# Varying a minibinder against an ECF sigma factor

The surface this binder covers is built mostly from helices, with a few loop residues alongside. It combines a hydrophobic patch of leucines and valines with a tyrosine and a scattering of arginines and acidic side chains. It belongs to an RNA polymerase sigma-70 factor of the ECF subfamily, from Acidimicrobiia.

Target sequence: MARRLEEIYDDLAPAVTGYFRGRGSSDPEAACGDVFVSVAGALPSFRGNDAALRRWVFTIAHHRLVDELKSARREREVVTDTLPETDGSTGGDPIDGDLVAALGSLTDEQREVVVLRYVADLPIRDVARIVGKKTGAVKMLQARGLDELRTRLAEPDA

The binder has 63 residues and meets the target with two helices.

Starting binder: SKKDDIAYLILFIRIAIAVIEEAEELLAAGKGSDEEDKKNKRVIEKLKNLIISYSKMISDLLN

Here is the predicted structure of the unmutated complex.
Amino acid sequence: MARRLEEIYDDLAPAVTGYFRGRGSSDPEAACGDVFVSVAGALPSFRGNDAALRRWVFTIAHHRLVDELKSARREREVVTDTLPETDGSTGGDPIDGDLVAALGSLTDEQREVVVLRYVADLPIRDVARIVGKKTGAVKMLQARGLDELRTRLAEPDA
Amino acid sequence: SKKDDIAYLILFIRIAIAVIEEAEELLAAGKGSDEEDKKNKRVIEKLKNLIISYSKMISDLLN
């Protein structure tokens, strides 16, 4: 049991953290920790292959993110934004470069699908189950998300 | 941490590859205007360079 959890954590924690970073979580590492606390509690009763396990872990991650976004929305409605203004998406940390900025240009639904598809490495069918949409809608959101990234990244920086 | 930074770079390389593949498919379909083809070629070159840069960052973090 403990050894299987450690192996799952080592395998999936980078992708789970990347999922939270790609979705703009305030503390991706803490959110990843919360996911694996839930995984640890439920793992003894889990049944399925490695693909089902990956979908299950990212279902937990998705629920954790939705709860975070709901909490952040409530805070924004009660307290007006007092955060210092950043200089936008240009310059700064190379890890937060042009591609991360382009992800910010996507609608929330497009970003959700693109991040689940490519950061979490989930097939369309699993993404559809996680987000509660038909596979046709997920395909459309993916196509539009990738088209937006391509268009944004084709623009000159100046 | 180094492990988290490396994982982040690898995961975003995967998004870059997906965009490259879409641009390559559009070029192969041959339905784009000359201007659209130039933009798709520019995106491919930009993202290939980004993958090289991220790969160097990964190498530096491992060493």

All structures and binding effects described here are computed, and none is measured. Each mutant makes one change to the parent sequence, meaning the best design so far, and replaces it only if predicted to be better.

## V19L

V19L yields a binder predicted to grip the target less firmly than the parent sequence. Val19, on the binder's first helix, rests against target Leu149 and Arg150. The mutant has no reliable bound model, so crowding by leucine's extra carbon is only a possible explanation.

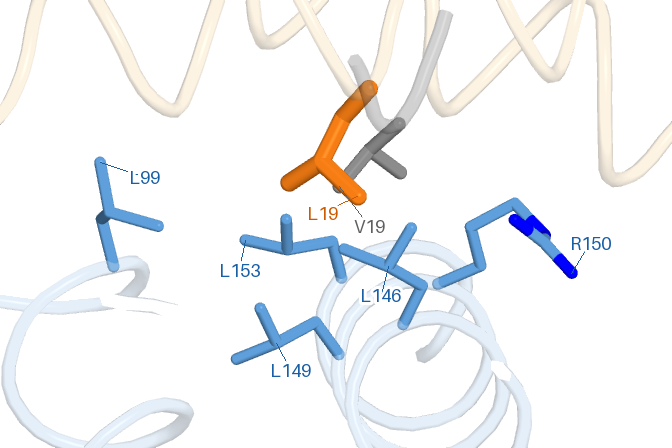
V19L beside target Leu149 and Arg150, with the old side chain in gray, the new one in orange and target residues in blue. Dashes in these pictures mark polar contacts in a single prediction; the text follows the consensus of the predictions, so the two can differ.

## L26Y

Predicted engagement of the target stays about the same with L26Y, so the parent sequence stands. Leu26, on the binder's first helix, touches target Arg150, while tyrosine finds no lasting partner. That contact seems to contribute little.

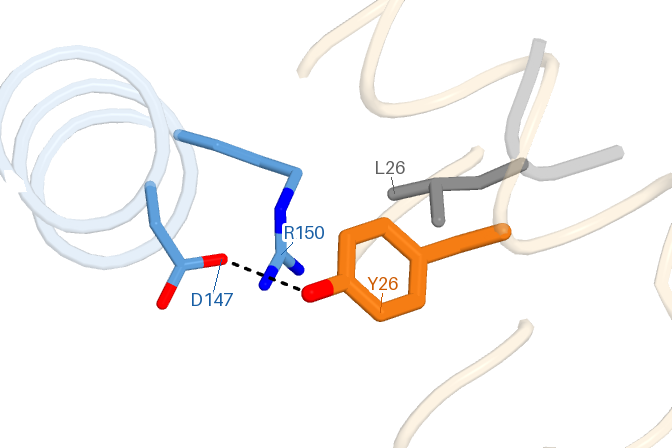
L26Y with target Asp147 and Arg150.

## A18W

The A18W mutant is expected to associate less readily than the parent sequence. In the binder's first helix, Ala18 nestles against target Tyr118 and Leu146. The mutant cannot be placed with confidence, perhaps because a space suited to a methyl group cannot take an indole ring.

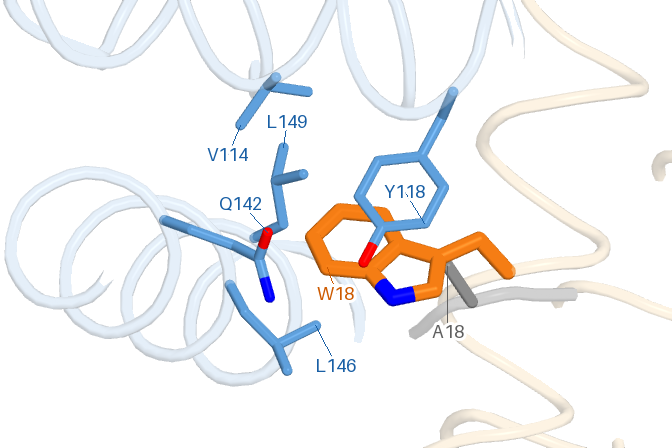
A18W with target Val114, Tyr118 and Leu146.

## I15M

Modelling places I15M below the parent sequence. Ile15, midway along the binder's first helix, meets target Leu103 and Val119. Methionine is also hydrophobic, but gives no trustworthy complex, suggesting that isoleucine's stiffer, branched shape matters.

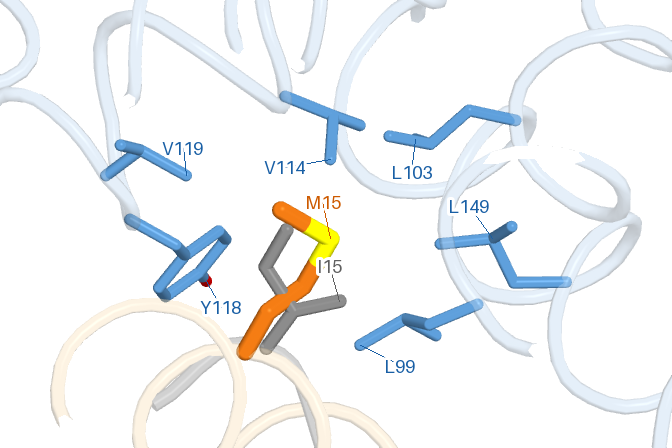
I15M with target Leu103, Tyr118 and Val119.

## D4A

Taken on its own, D4A appears to favor binding in the model. Asp4, near the start of the binder's first helix, sits close to target Glu29, and both are negative. Alanine likely relieves that repulsion, and it settles against target Thr17. Binder Leu11 and Ile15 also pick up target Tyr118, though Ile15 leaves target Leu103. D4A joins the parent sequence.

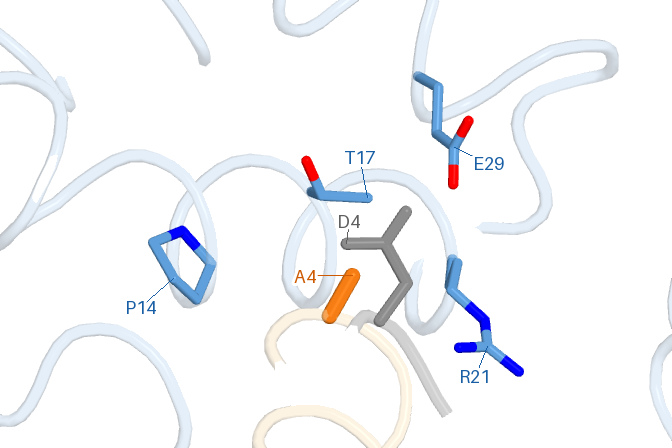
D4A with target Thr17 and Glu29.

## K39E

K39E gives a binder with a weaker predicted grip than its new parent. Lysine and glutamate both touch target Ala154 from the binder's second helix. Elsewhere, however, salt bridges disappear between binder Arg14 and target Asp121, and between binder Glu22 and target Arg150. The added negative charge may disturb the interface indirectly.

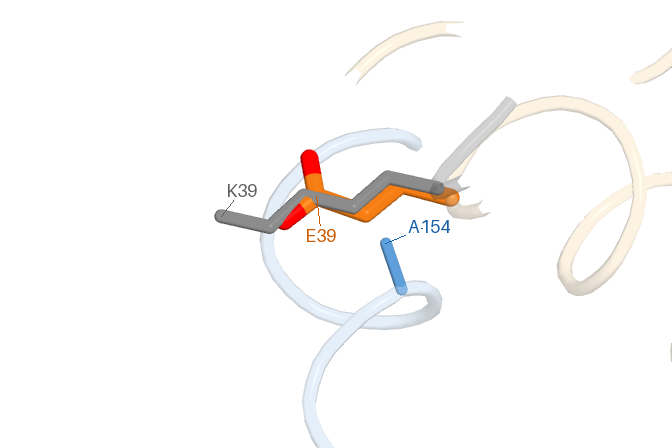
K39E with target Ala154.

## Y8F

Computed engagement of the target wanes with Y8F. Tyr8, on the binder's first helix, lies against target Arg21 and Ile95, and phenylalanine does the same. The missing hydroxyl presumably matters, but the contacts do not show why.

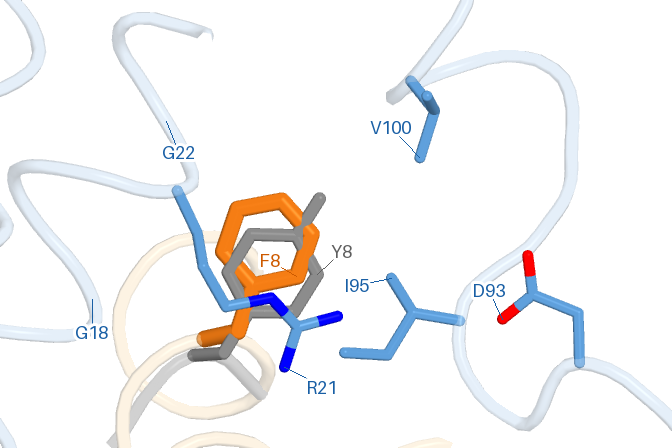
Y8F with target Arg21, Asp93 and Ile95.

## V43L

The V43L mutant is predicted to associate far less readily than the parent sequence. From the binder's second helix, either side chain reaches target Arg150, Leu153 and Ala154. Farther off, binder Phe12 loses target Val100, and binder Arg14 loses its hydrogen bond to the backbone of target Tyr118. The longer leucine may act as a wedge that shifts the binder.

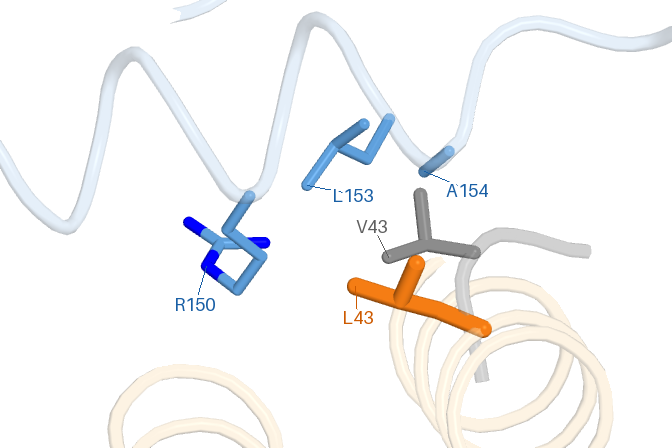
V43L with target Arg150, Leu153 and Ala154.

## K46N

The calculation puts K46N far below the parent sequence. Lys46, on the binder's second helix, forms a salt bridge with target Asp98 and a hydrogen bond to the backbone of target Leu153. The shorter, neutral asparagine keeps only the hydrogen bond, which points to the charge pair as the important part. Some first-helix contacts also slip, including binder Ala4 with target Thr17.

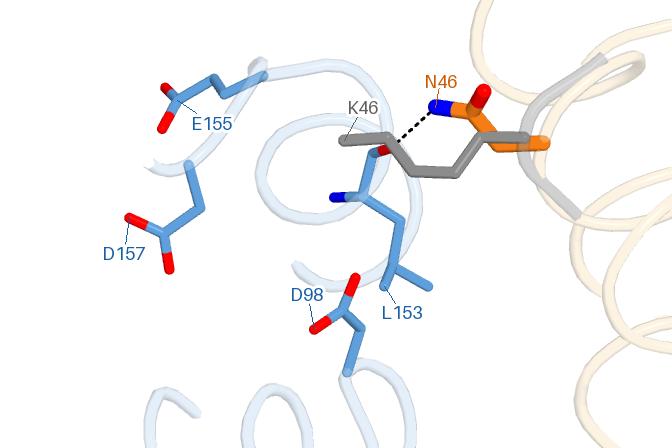
K46N with target Asp98 and Leu153.

## R14M

By itself, R14M appears to strongly disfavor binding in the model. Arg14, on the binder's first helix, leans on target Tyr118, hydrogen-bonds to its backbone and forms a salt bridge with target Asp121. The mutant's placement is uncertain, but methionine could supply neither polar interaction, a plausible reason for the drop.

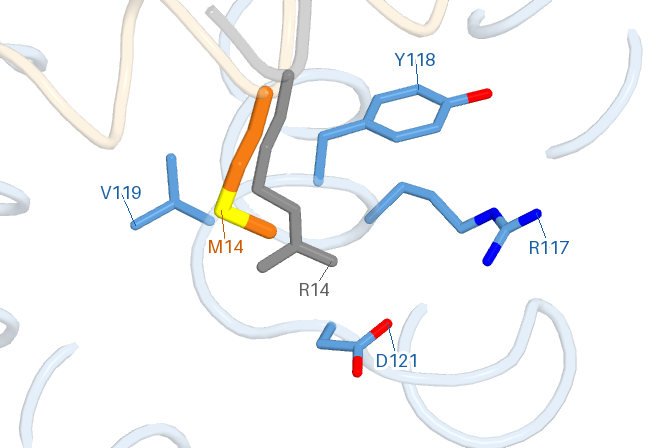
R14M with target Tyr118 and Asp121.

## L11R

L11R yields a binder expected to hold the target far less firmly than the parent sequence. Leu11, on the binder's first helix, presses against target Tyr118 and Val119. No dependable bound arrangement emerges with arginine, whose long, charged side chain probably has too little room here.

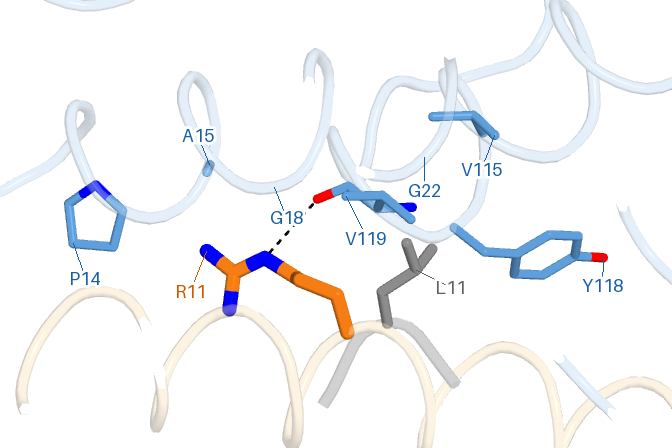
L11R with target Gly18, Tyr118 and Val119.

## Y8R

Predicted engagement falls sharply with Y8R. Like the binder's tyrosine, arginine touches target Arg21 and Ile95, and it even adds a salt bridge to target Asp96. But it brings positive charge close to target Arg21, which loses its salt bridge with binder Asp5. These costs, along with the lost ring, seem to outweigh the new pairing.

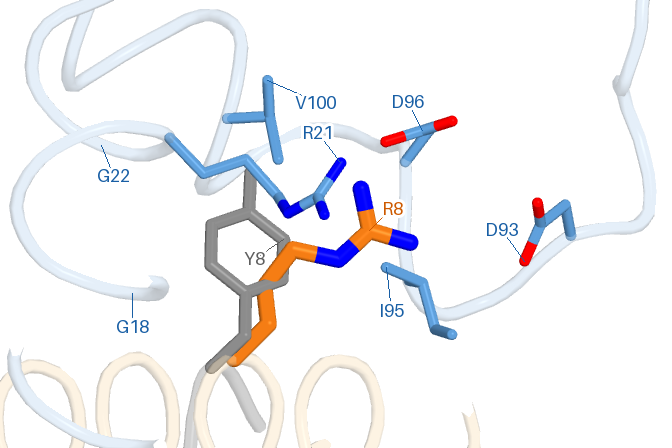
Y8R with target Arg21, Ile95 and Asp96.

## Y54S

Y54S ranks below the parent sequence in the predictions. Tyr54 reaches from the binder's second helix to Ile95 in a target loop, whereas serine makes no consistent contact. Leaving that hydrophobic side chain less covered is the likely cost.

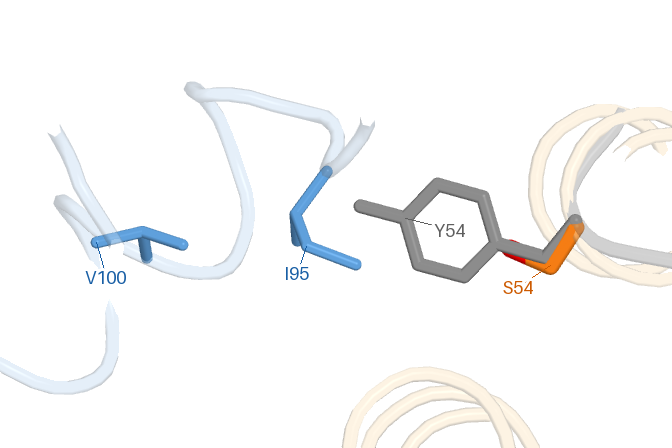
Y54S with target Ile95 and Val100.

## Y8Q

On its own, Y8Q is predicted to disfavor binding. Glutamine keeps the binder's contacts with target Arg21 and Ile95 and adds a hydrogen bond to that arginine. Since neither a bare ring nor a flexible polar side chain matches tyrosine, the site may need ring and hydroxyl together.

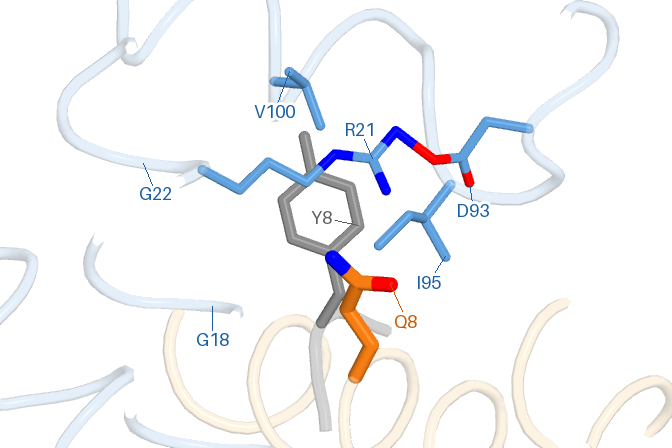
Y8Q with target Arg21 and Ile95.

## L11G

Taken alone, L11G appears to strongly favor binding in the model. Where binder Leu11 presses against target Tyr118 and Val119, glycine hardly grazes them, and binder Tyr8 now reaches target Gly18. Glycine usually destabilizes a helix, but here removing the side chain may let the binder sit closer. Limited room would also fit the arginine result. L11G joins D4A in the parent sequence.

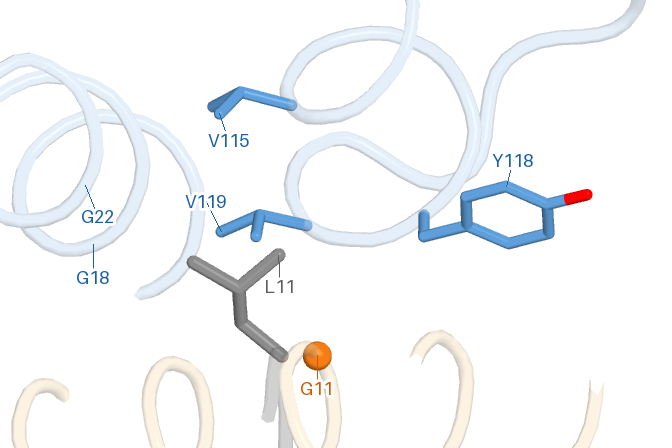
L11G with target Gly18, Tyr118 and Val119.

## F12L

F12L yields a binder predicted to grip more firmly than the parent sequence. Phe12, on the binder's first helix, touches target Leu99, Val100 and Leu103. Leucine keeps the first two, while binder Ile15 takes up target Leu103 and binder Tyr54 gains a hydrogen bond to the backbone of target Ile95. A smaller hydrophobic side chain may help its neighbors settle. F12L is carried forward.

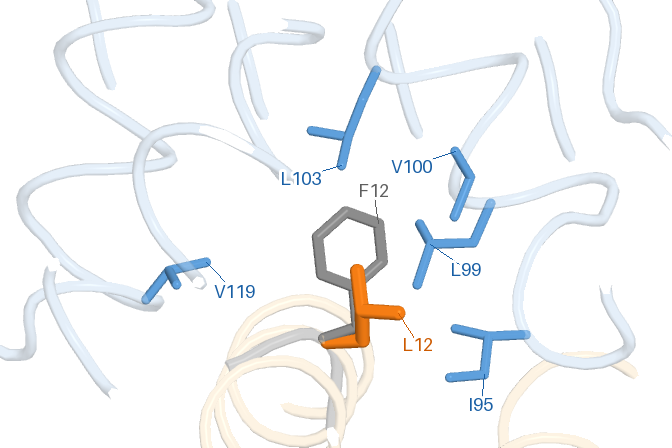
F12L with target Leu99, Val100 and Leu103.

## K39L

Modelled engagement is essentially unchanged with K39L, and the change is not kept. Leucine touches target Ala154 just as binder Lys39 does. This suggests that the positive charge is dispensable, and that glutamate's trouble here comes from being negative.

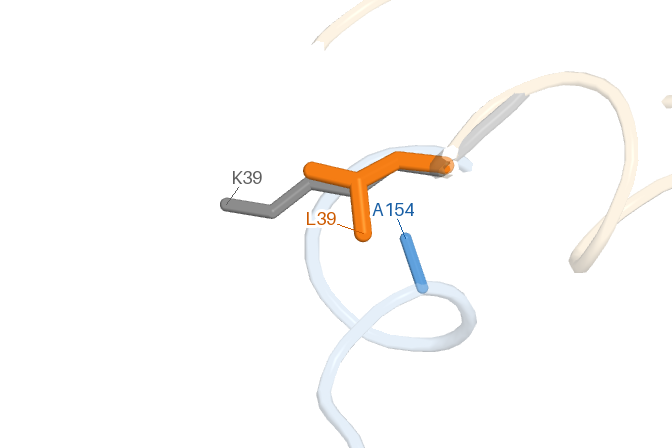
K39L with target Ala154.

## L12D

The L12D mutant is expected to associate less readily than the parent sequence. Aspartate keeps leucine's contact with target Leu99 but loses target Val100, and the hydrogen bond from binder Tyr54 to target Ile95 disappears. Burying a charge against this hydrophobic patch is probably costly.

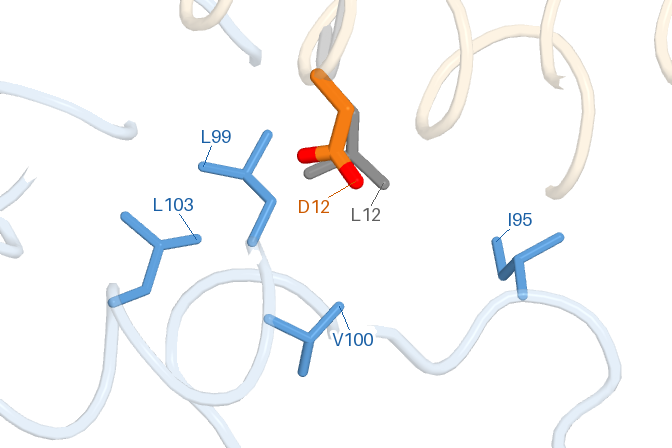
L12D with target Ile95, Leu99 and Val100.

## D4A, L11G and F12L together

The best design of the series carries D4A, L11G and F12L. Its predicted binding ranks far above that of the start, and its interface is modelled with confidence.

Final binder: SKKADIAYLIGLIRIAIAVIEEAEELLAAGKGSDEEDKKNKRVIEKLKNLIISYSKMISDLLN

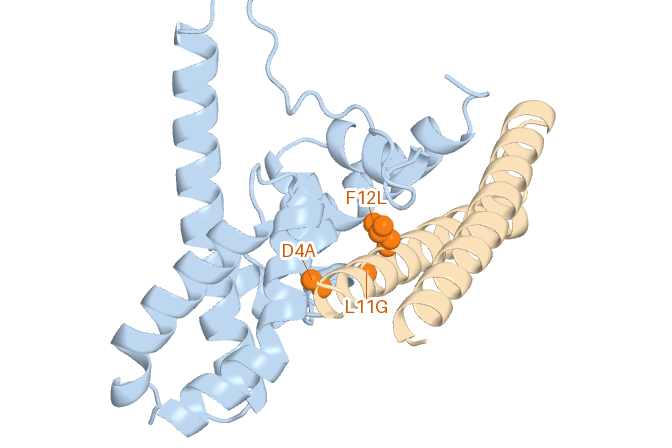
The whole final complex, with the target in pale blue, the binder in pale orange and the side chains that differ from the start as orange spheres.

## What this target wants from a binder

The predictions favor a hydrophobic center of modestly sized side chains. Binder Leu12 meets target Leu99 and Val100, and binder Ile15 meets target Leu103, Val114 and Tyr118. Binder Ala18, Val19 and Val43 fit along the target helix running through Leu146 to Ala154, and the larger replacement tried at each fares worse. At binder position 11, facing target Tyr118 and Val119, glycine is the best option tried.

Around that center, the predictions favor long, positive side chains at binder positions 14 and 46, paired with target Asp121 and Asp98 respectively. They also favor tyrosines at binder positions 8 and 54, against target Ile95, and a small, neutral residue at binder position 4. Binder positions 26 and 39 look more tolerant.

The models argue against extra bulk in the center, negative charge at binder positions 4, 12 and 39, and positive charge beside target Arg21. They also suggest judging a change by how the whole binder sits, since a side chain can keep all its own contacts while others are lost.